# Fitting a nanobody to a charged helix and its neighboring loop

How can a binder grip a surface whose charges are already well satisfied by water? This site, on the branched-chain amino acid aminotransferase of Candidatus Marsarchaeota, combines a helix rich in acidic and basic side chains with a loop and strand that expose backbone and aromatic rings. Each polar group buried there needs a partner to replace the water it loses.

Target sequence: MQSNDTLRAQLDEMRSKLLVYVNGRFVKANEPAISAFDHGLLYGDGVYEAIRKYGDKIFMLEEHIERLYESAKTLRINIPYTKEELARIVKQTVEKNALKDAYIRIIITRGYGKMGVDPRGCVEPTVLVMAEPREPIFMISTFL

Starting nanobody (VHH): EVQLVESGGGLVQAGGSLRLSCVASGIPKIHVSMAWYRQPPGNERDWVATIHHEVILDADSVKGRFTVSRDNAKNTLYLQMNSLEPEDTATYYCWDYKRRIWGQGTLVTVSS

Folding the sequences together gives this model.
Amino acid sequence: MQSNDTLRAQLDEMRSKLLVYVNGRFVKANEPAISAFDHGLLYGDGVYEAIRKYGDKIFMLEEHIERLYESAKTLRINIPYTKEELARIVKQTVEKNALKDAYIRIIITRGYGKMGVDPRGCVEPTVLVMAEPREPIFMISTFL
Amino acid sequence: EVQLVESGGGLVQAGGSLRLSCVASGIPKIHVSMAWYRQPPGNERDWVATIHHEVILDADSVKGRFTVSRDNAKNTLYLQMNSLEPEDTATYYCWDYKRRIWGQGTLVTVSS
Repeated sequence: MQSNDTLRAQLDEMRSKLLVYVNGRFVKANEPAISAFDHGLLYGDGVYEAIRKYGDKIFMLEEHIERLYESAKTLRINIPYTKEELARIVKQTVEKNALKDAYIRIIITRGYGKMGVDPRGCVEPTVLVMAEPREPIFMISTFL
Repeated sequence: EVQLVESGGGLVQAGGSLRLSCVASGIPKIHVSMAWYRQPPGNERDWVATIHHEVILDADSVKGRFTVSRDNAKNTLYLQMNSLEPEDTATYYCWDYKRRIWGQGTLVTVSS
């Protein structure tokens, strides 16, 4: 029943208050953040992790970052940060958005480059970190 | 040919402040990704803080006390250190992520 204009307005309202990390900048979530010539967009050339935050805890942050780096290694994408620095970027992203319970996504693409699938035409990886509010699913006592 | 030179270290009492500088030469512009590390006596180099373009990242041990900044006109990276503690005693180095070079270091000694 909801029109596309109504959905757009709801999304824009929520996301005008959220910040996304993009290659050394925090930008508003409802504004463009990635080049149309990014190989992540053009060819799906990238890796990602999805992480939950429950209250003060980012669930298994170190393990997610380890797996992200292994995925990037498999695609030969050189993430331009140490694991400790990337973990700090994730923490800053949730801090800047004042998020208690959140869904977090880390995306690393091959980056901005020439058209064509050859990755040697890309300048540098794109690192995106985003988060938005997400209600926890509380199911523990239901199954005892 | 490209060199980083740290300065501003010295002896300071606990609770005091220092500002370290790292001047880059041999290049027209300091890189957008720079870091400060420190090496306590007899220990490994530890990450202190990074500036990546507009974003500043800092280690938990210095959070709220140290601030990284950059002056592109002077090709200089700064580390403002406040509320210094004896545990901050170390040789401080700047690091260029693109060129993978260290500076020579500047010694900071914090007395009780």

Numbering runs sequentially along each chain and follows no antibody scheme. All structures and outcomes here reflect a structure prediction model's view of the interface, and none is a laboratory measurement.

The nanobody meets the target mainly through CDR2, helped by Tyr97 of CDR3 and by framework residues Trp47, Asp60 and Lys63. Each candidate makes one or more swaps in the working design, the best sequence so far, and is compared with it. Swapped residues always belong to the binder.

## CDR2 along the helix and strand

Candidate 1 is Asp58Trp, in CDR2, where the aspartate's backbone hydrogen-bonds to target Arg88. Predicted affinity is essentially unchanged, and the working design stays. Tryptophan keeps that bond, while binder Lys63 no longer sits near the like charge of Arg88. A backbone contact can plausibly survive a very different side chain.

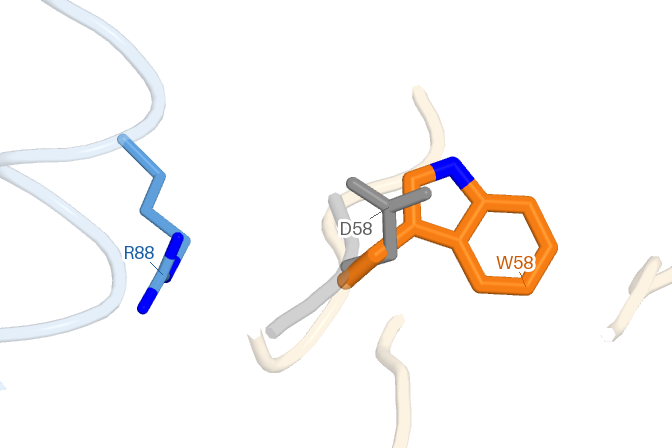
Asp58Trp beside target Arg88, with the old side chain gray, the new one orange and target residues blue. Throughout, dashed lines are the polar contacts of just the one model drawn; the text follows the consensus of the predictions, so the two can differ.

Candidate 2, Val55Ser, changes a CDR2 residue that nestles against target Tyr21, Gly24, Arg25 and Phe26 and shares a backbone hydrogen bond with Gly24. The swap is predicted to impair binding severely, and the model finds no reliable docking arrangement. A small hydroxyl side chain probably cannot replace valine's nonpolar surface against the aromatic rings.

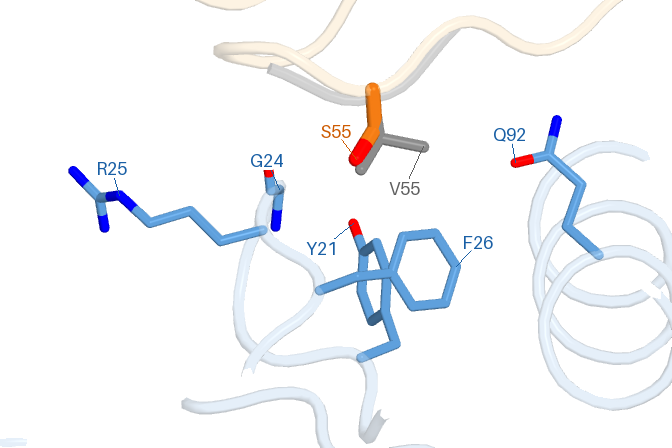
Val55Ser overlaid on the earlier pose, near target Tyr21, Gly24, Arg25 and Phe26.

Candidate 3 is Asp58Asn, again at the residue whose backbone bonds to target Arg88. It is inferior by the score. The bond persists and binder Lys63 again loses its proximity to Arg88, just as with tryptophan. Since both replacements are uncharged, neither charge loss alone nor the contacts explain the difference.

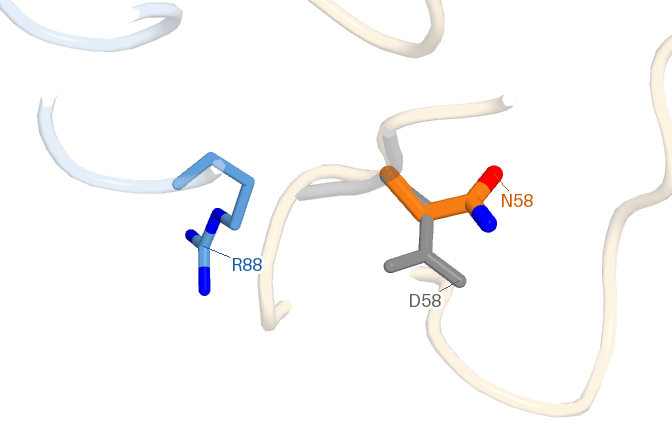
Asp58Asn beside target Arg88.

Candidate 4 combines Thr50Val + His52Arg + Leu57Phe + Ala59Pro, all in CDR2. Thr50 hydrogen-bonds to target Glu85, His52 rests on Tyr81, Leu57 lies against Glu85, Arg88 and Ile89, and Ala59 grazes Arg88. Predicted affinity is far lower, with no dependable pose. Valine cannot supply threonine's hydrogen bond, phenylalanine may crowd the helix, and proline restricts the backbone, but their effects cannot be separated.

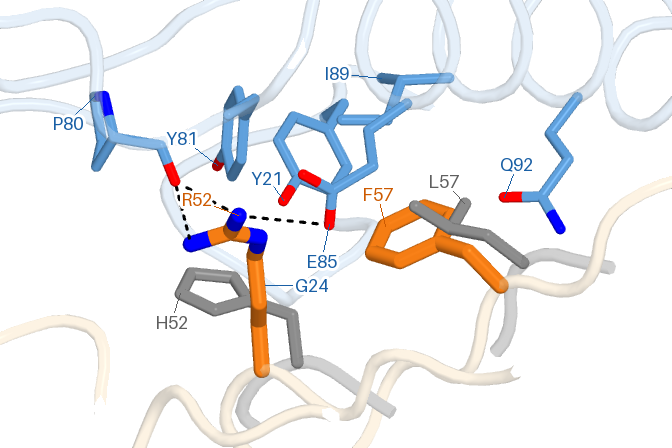
Leu57Phe and His52Arg with target residues including Tyr81, Glu85 and Ile89.

Candidate 5 carries Val55Thr + Ile56Leu + Leu57Met + Ala59Leu. Val55 occupies the target's aromatic patch, the Ile56 backbone bonds to target Gln92, and Leu57 and Ala59 face the helix. Together the swaps are predicted to destabilize the complex greatly, leaving its geometry uncertain. Threonine puts a hydroxyl where valine has a methyl, echoing Val55Ser, although the other swaps may contribute. The starting sequence remains the working design.

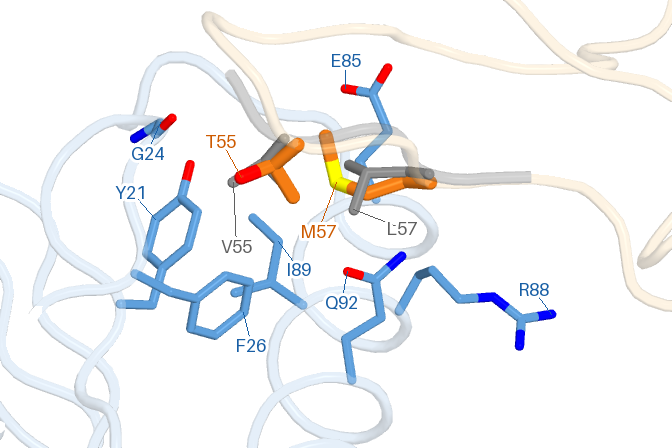
Val55Thr and Leu57Met superimposed on the earlier pose, near target Tyr21, Phe26, Arg88 and Ile89.

## Around Glu85 and the Gly24 loop

Candidate 6 pairs His52Arg + Tyr97Trp. His52 lies on target Tyr81, while Tyr97 of CDR3 both contacts and hydrogen-bonds to target Glu85. The pair is predicted to improve binding and becomes the working design.

Arg52 keeps the Tyr81 contact, forms a salt bridge with Glu85 and donates a hydrogen bond to the target's Pro80 backbone. Trp97 retains a bond to Glu85 and spreads over Pro80, Tyr81 and Thr82. The salt bridge to target Arg88 passes from binder Asp60 to Asp58. Arginine's long, positive side chain seems well suited to these oxygen partners, though the larger ring could share the credit.

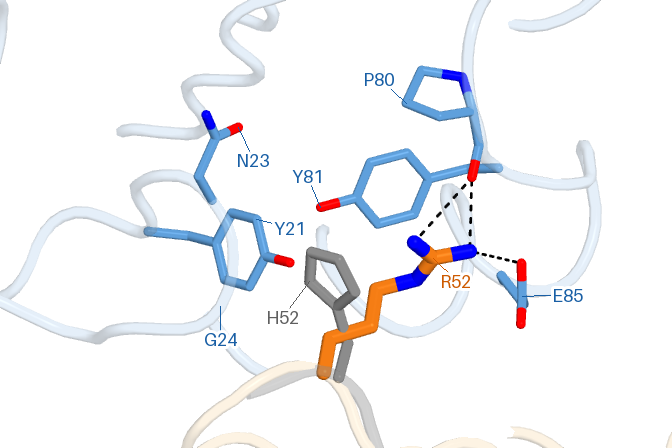
His52Arg with target residues including Pro80, Tyr81 and Glu85.

Candidate 7 is Thr50Asp + Arg52His, changing two residues that engage target Glu85, by a hydrogen bond and a salt bridge respectively. It is far inferior by the score, and no pose is trustworthy. Histidine at 52 docks in the starting design, so suspicion falls on Asp50, which would place a carboxylate beside Glu85 just as the compensating arginine leaves.

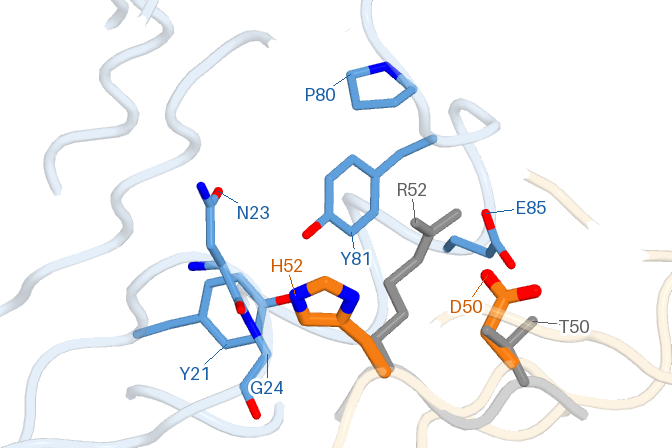
Arg52His and Thr50Asp laid onto the earlier pose, near target Pro80, Tyr81 and Glu85.

Candidate 8 makes Glu54Gly + Ile56Pro in CDR2. Glu54 has a backbone bond to target Gly24 and lies along Arg25 in a salt bridge; the Ile56 backbone bonds to target Gln92. Predicted affinity drops sharply, and the model cannot settle on a placement. Glycine removes the charge pair and adds flexibility, while proline lacks a backbone NH. Either could upset a segment that binds largely through its main chain.

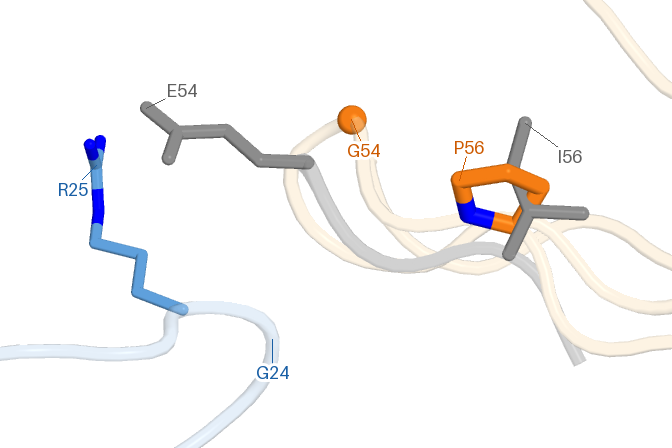
Glu54Gly and Ile56Pro overlaid on the earlier pose, beside target Gly24 and Arg25.

Candidate 9, Thr50Ser, removes a methyl group from a residue that touches and hydrogen-bonds to target Glu85. This is predicted to stabilize the complex, and it is carried forward. Serine keeps the hydrogen bond without the packing, and binder Trp97 gives up its own bond to Glu85. The hydroxyl appears to be the useful part. The smaller side chain may ease crowding, but the contacts alone do not explain the gain.

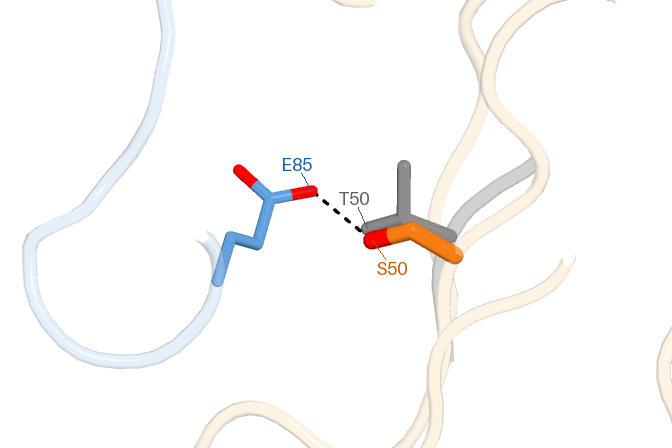
Thr50Ser beside target Glu85.

## Arg88, Gln92 and the edges of the site

Candidate 10 combines Arg52Gln + Glu54Gly + Leu57Gln + Asp58Trp. Arg52, Glu54 and Asp58 form salt bridges with target Glu85, Arg25 and Arg88, respectively, and Leu57 rests on the helix around Ile89. The set is predicted to impair binding heavily, with no credible pose. Removing those charge pairs while making a nonpolar contact polar probably takes away too much at once.

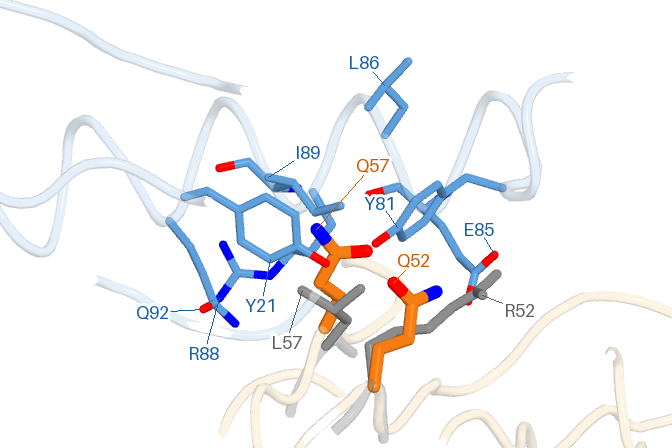
Arg52Gln and Leu57Gln superimposed on the earlier pose, near target Tyr81, Glu85, Arg88 and Ile89.

Candidate 11 carries His31Ser + Ile56Thr + Asp58Trp + Trp97Glu. His31, in CDR1, has no lasting target contact. Ile56 bonds through its backbone to target Gln92, Asp58 holds Arg88 by a backbone bond and a salt bridge, and Trp97 covers Tyr81, Thr82 and Glu85. Predicted affinity is higher, and this becomes the working design.

Ser31 stays clear of the target, Thr56 keeps the Gln92 bond, and Glu97 only brushes Pro80. Trp58 preserves the backbone bond and now lies against Arg88 and Gln92. A broad indole suits those long polar side chains, which may explain the gain. However, Asp58Trp alone was neutral in the starting design, so any benefit seems to depend on context. A large ring at 97 appears dispensable here.

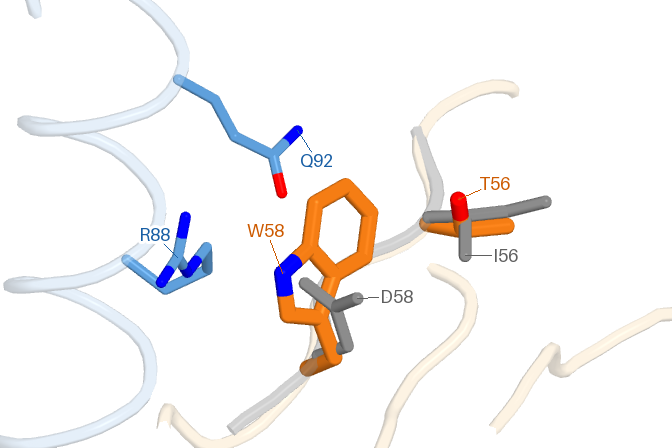
Asp58Trp and Ile56Thr beside target Arg88 and Gln92.

Candidate 12 is His53Asn + Val55Leu + Trp58Phe + Glu97Trp. His53, in CDR2, touches target Gly24, Val55 sits against Tyr21 and Gly24 through Phe26, Trp58 covers Arg88 and Gln92, and Glu97 skims Pro80. By the score it is greatly inferior.

Asn53 contacts Gly24 and Arg25, and Trp97 packs against Pro80, Tyr81 and Thr82. But Leu55 keeps only the aromatic contacts, losing the Gly24 bond, and Phe58 scarcely reaches Arg88. Binder Thr56, Leu57 and Asp60 lose contacts with Gln92, Arg88 and Lys91, respectively. Leucine's extra length may push CDR2 out of position, suggesting that shape matters at 55 as well as hydrophobicity.

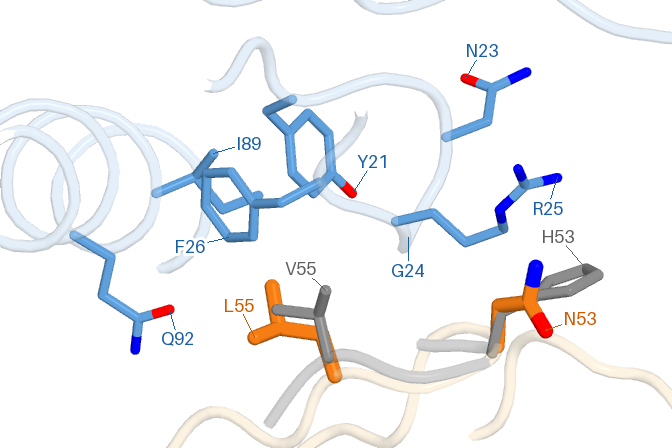
Val55Leu and His53Asn with target residues including Tyr21, Gly24, Arg25 and Phe26.

Candidate 13 makes Arg52Gln + His53Tyr + Glu54Asn + Trp58Thr. The old residues engage target Pro80, Tyr81 and Glu85 (Arg52), Gly24 (His53), Gly24 and Arg25 (Glu54), and Arg88 and Gln92 (Trp58). The complex is predicted to be strongly destabilized. The nanobody docks differently, with Gln52 on target Phe59, Thr58 just reaching target Lys57, and Tyr53 and Asn54 without steady partners. The lost salt bridges and indole probably help specify the original pose.

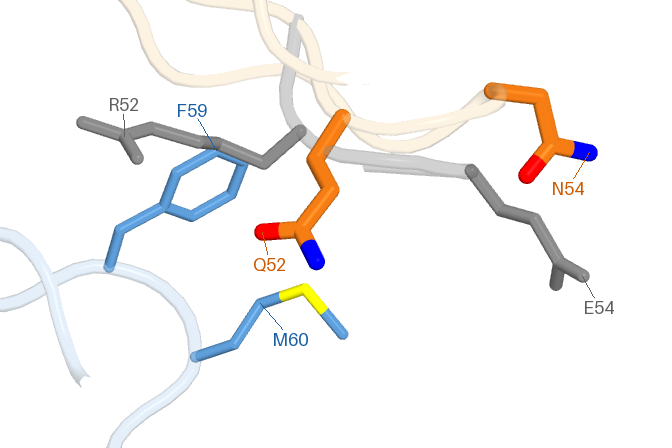
Arg52Gln and Glu54Asn near target Phe59 and Met60, with the old binder laid onto the new pose.

## The Arg25 strand and neighboring contacts

Candidate 14 combines His53Asn + Glu54Asp + Thr56Leu + Trp58Tyr. His53 and Glu54 meet target Gly24, Glu54 also pairs with Arg25, Thr56 bonds to Gln92, and Trp58 lies on Arg88 and Gln92. Predicted affinity is lower. Asn53 still touches Gly24, and the backbone bonds at 54 and 56 survive. Asp54, however, loses Arg25, and Tyr58 makes only glancing contact with Arg88. Reduced reach at either position could account for the decline.

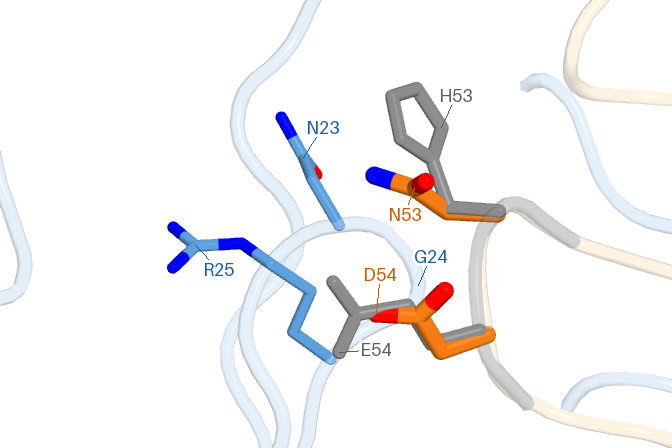
His53Asn and Glu54Asp beside target Asn23, Gly24 and Arg25.

Candidate 15, Glu54Leu + Val55Met, changes both residues whose backbones bond to target Gly24, one paired with Arg25 and the other set against Tyr21 and Phe26. It is predicted to impair binding drastically, and the docking is unresolved. Leucine cannot form the salt bridge, and methionine may be too long for valine's place.

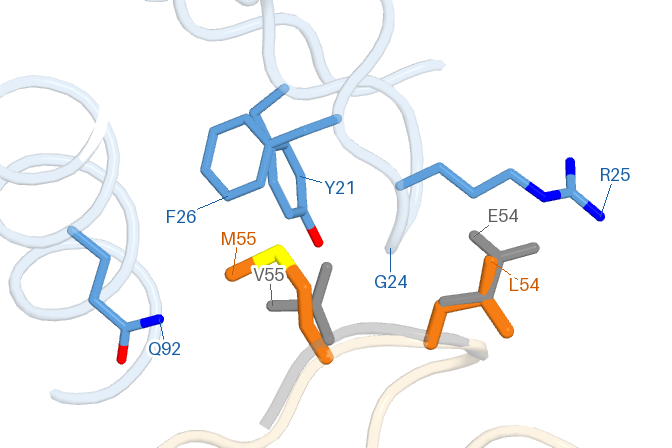
Val55Met and Glu54Leu with target Tyr21, Gly24, Arg25, Phe26 and Gln92.

Candidate 16 is His53Asn + Thr56Ile + Trp58Asp + Glu97Tyr. The outgoing residues touch target Gly24, bond to Gln92, cover Arg88 and Gln92, and graze Pro80, respectively. The result is inferior by the score. Asn53 and Ile56 preserve their contacts, Asp58 forms a salt bridge with Arg88, and Tyr97 bonds to Glu85. Yet the backbone bonds from binder positions 55 and 58 disappear, as does Trp47's packing on Arg88. The new polar contacts apparently do not repay the looser fit.

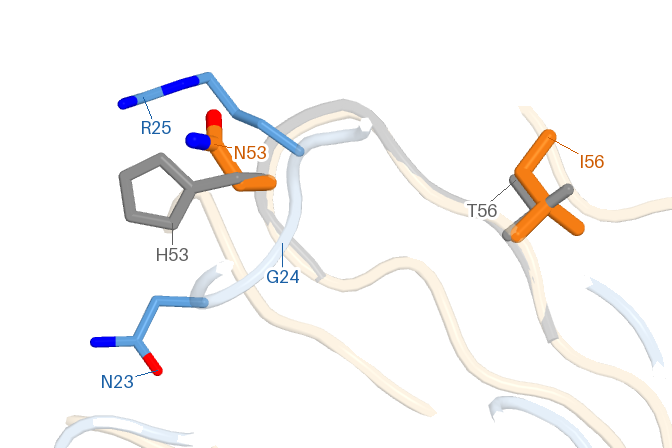
His53Asn and Thr56Ile, with target Asn23, Gly24 and Arg25.

Candidate 17 carries Ile30Leu + Glu54Asp + Trp58Tyr + Glu97Tyr. Ile30 of CDR1 has no steady partner, Glu54 holds target Gly24 and Arg25, Trp58 spans Arg88 and Gln92, and Glu97 brushes Pro80. Predicted affinity is much lower.

Leu30 remains uninvolved and Tyr97 bonds to Glu85. Asp54 keeps the Arg25 salt bridge this time, so aspartate can reach it. Tyr58 retains only the backbone bond, while binder Trp47 loses Arg88 and Asp60 loses target Lys91. Poorer coverage of the helix is a plausible cause, and a feature shared with candidate 14.

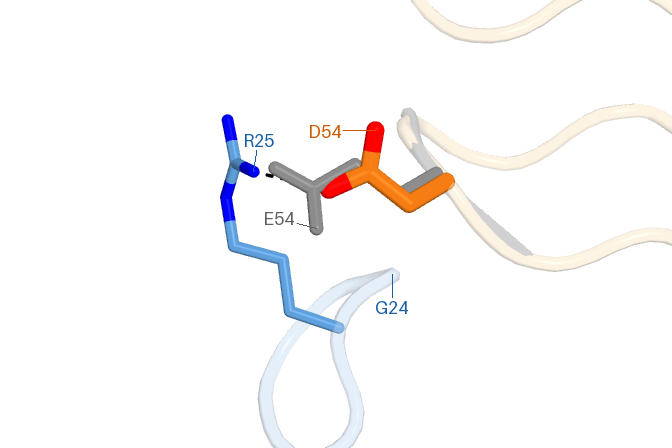
Glu54Asp beside target Gly24 and Arg25.

Candidate 18 makes Arg52Met + His53Asn + Thr56Asn + Ala59Asn. Arg52 engages target Pro80, Tyr81 and Glu85, His53 touches Gly24, Thr56 bonds to Gln92, and Ala59 grazes Glu84. These swaps are predicted to destabilize the complex substantially.

The asparagines keep their predecessors' contacts. Met52 rests on Tyr81 and Glu85 but makes neither the salt bridge nor the Pro80 bond, and binder Glu97 now sits near the like charge of Glu85. Trp58's packing on Arg88 and Asp60's bridge to Lys91 also go. Arginine may be needed to balance the neighboring acids, though no single swap tests this.

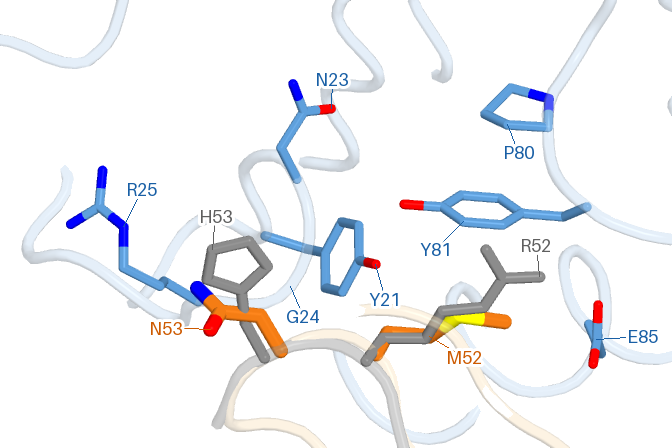
Arg52Met and His53Asn with target residues including Gly24, Pro80, Tyr81 and Glu85.

## What the target asks of a binder

The best design is candidate 11, which carries His31Ser + Thr50Ser + His52Arg + Ile56Thr + Asp58Trp + Tyr97Glu relative to the start. Its predicted affinity is far higher, and its interface is modelled with confidence.

Best sequence: EVQLVESGGGLVQAGGSLRLSCVASGIPKISVSMAWYRQPPGNERDWVASIRHEVTLWADSVKGRFTVSRDNAKNTLYLQMNSLEPEDTATYYCWDEKRRIWGQGTLVTVSS

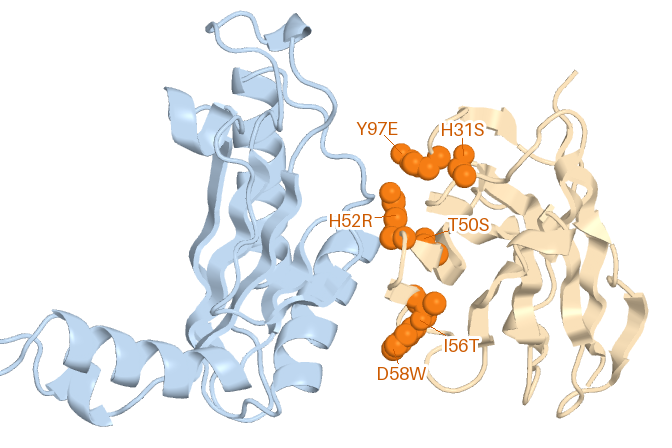
The whole final complex, with the target pale blue, the binder pale orange and side chains that differ from the start as orange spheres.

At the target's loop and strand, the predictions favor compact, nonpolar Val55 against Tyr21 and Phe26, an acid at 54 facing Arg25, and backbone bonds from both to Gly24. Around target Glu85, they favor the small hydroxyl of Ser50 and the positive charge of Arg52, which also reaches Pro80 and Tyr81.

Along the helix, they favor Leu57 on Ile89, Trp58 across Arg88 and Gln92, and an intact backbone bond from position 56 to Gln92. The framework supplies Trp47 against the helix, Asp60 paired with Arg88 and Lys91, and Lys63 paired with Glu95. Positions 31 and 97 contribute little direct contact.

The predictions disfavor polar or longer residues at 55, an acid at 50, loss of charge at 52 or 54, smaller replacements for Trp58, and glycine or proline substitutions in CDR2. Apart from Val55Ser, these warnings come from combined swaps, so each is an inference.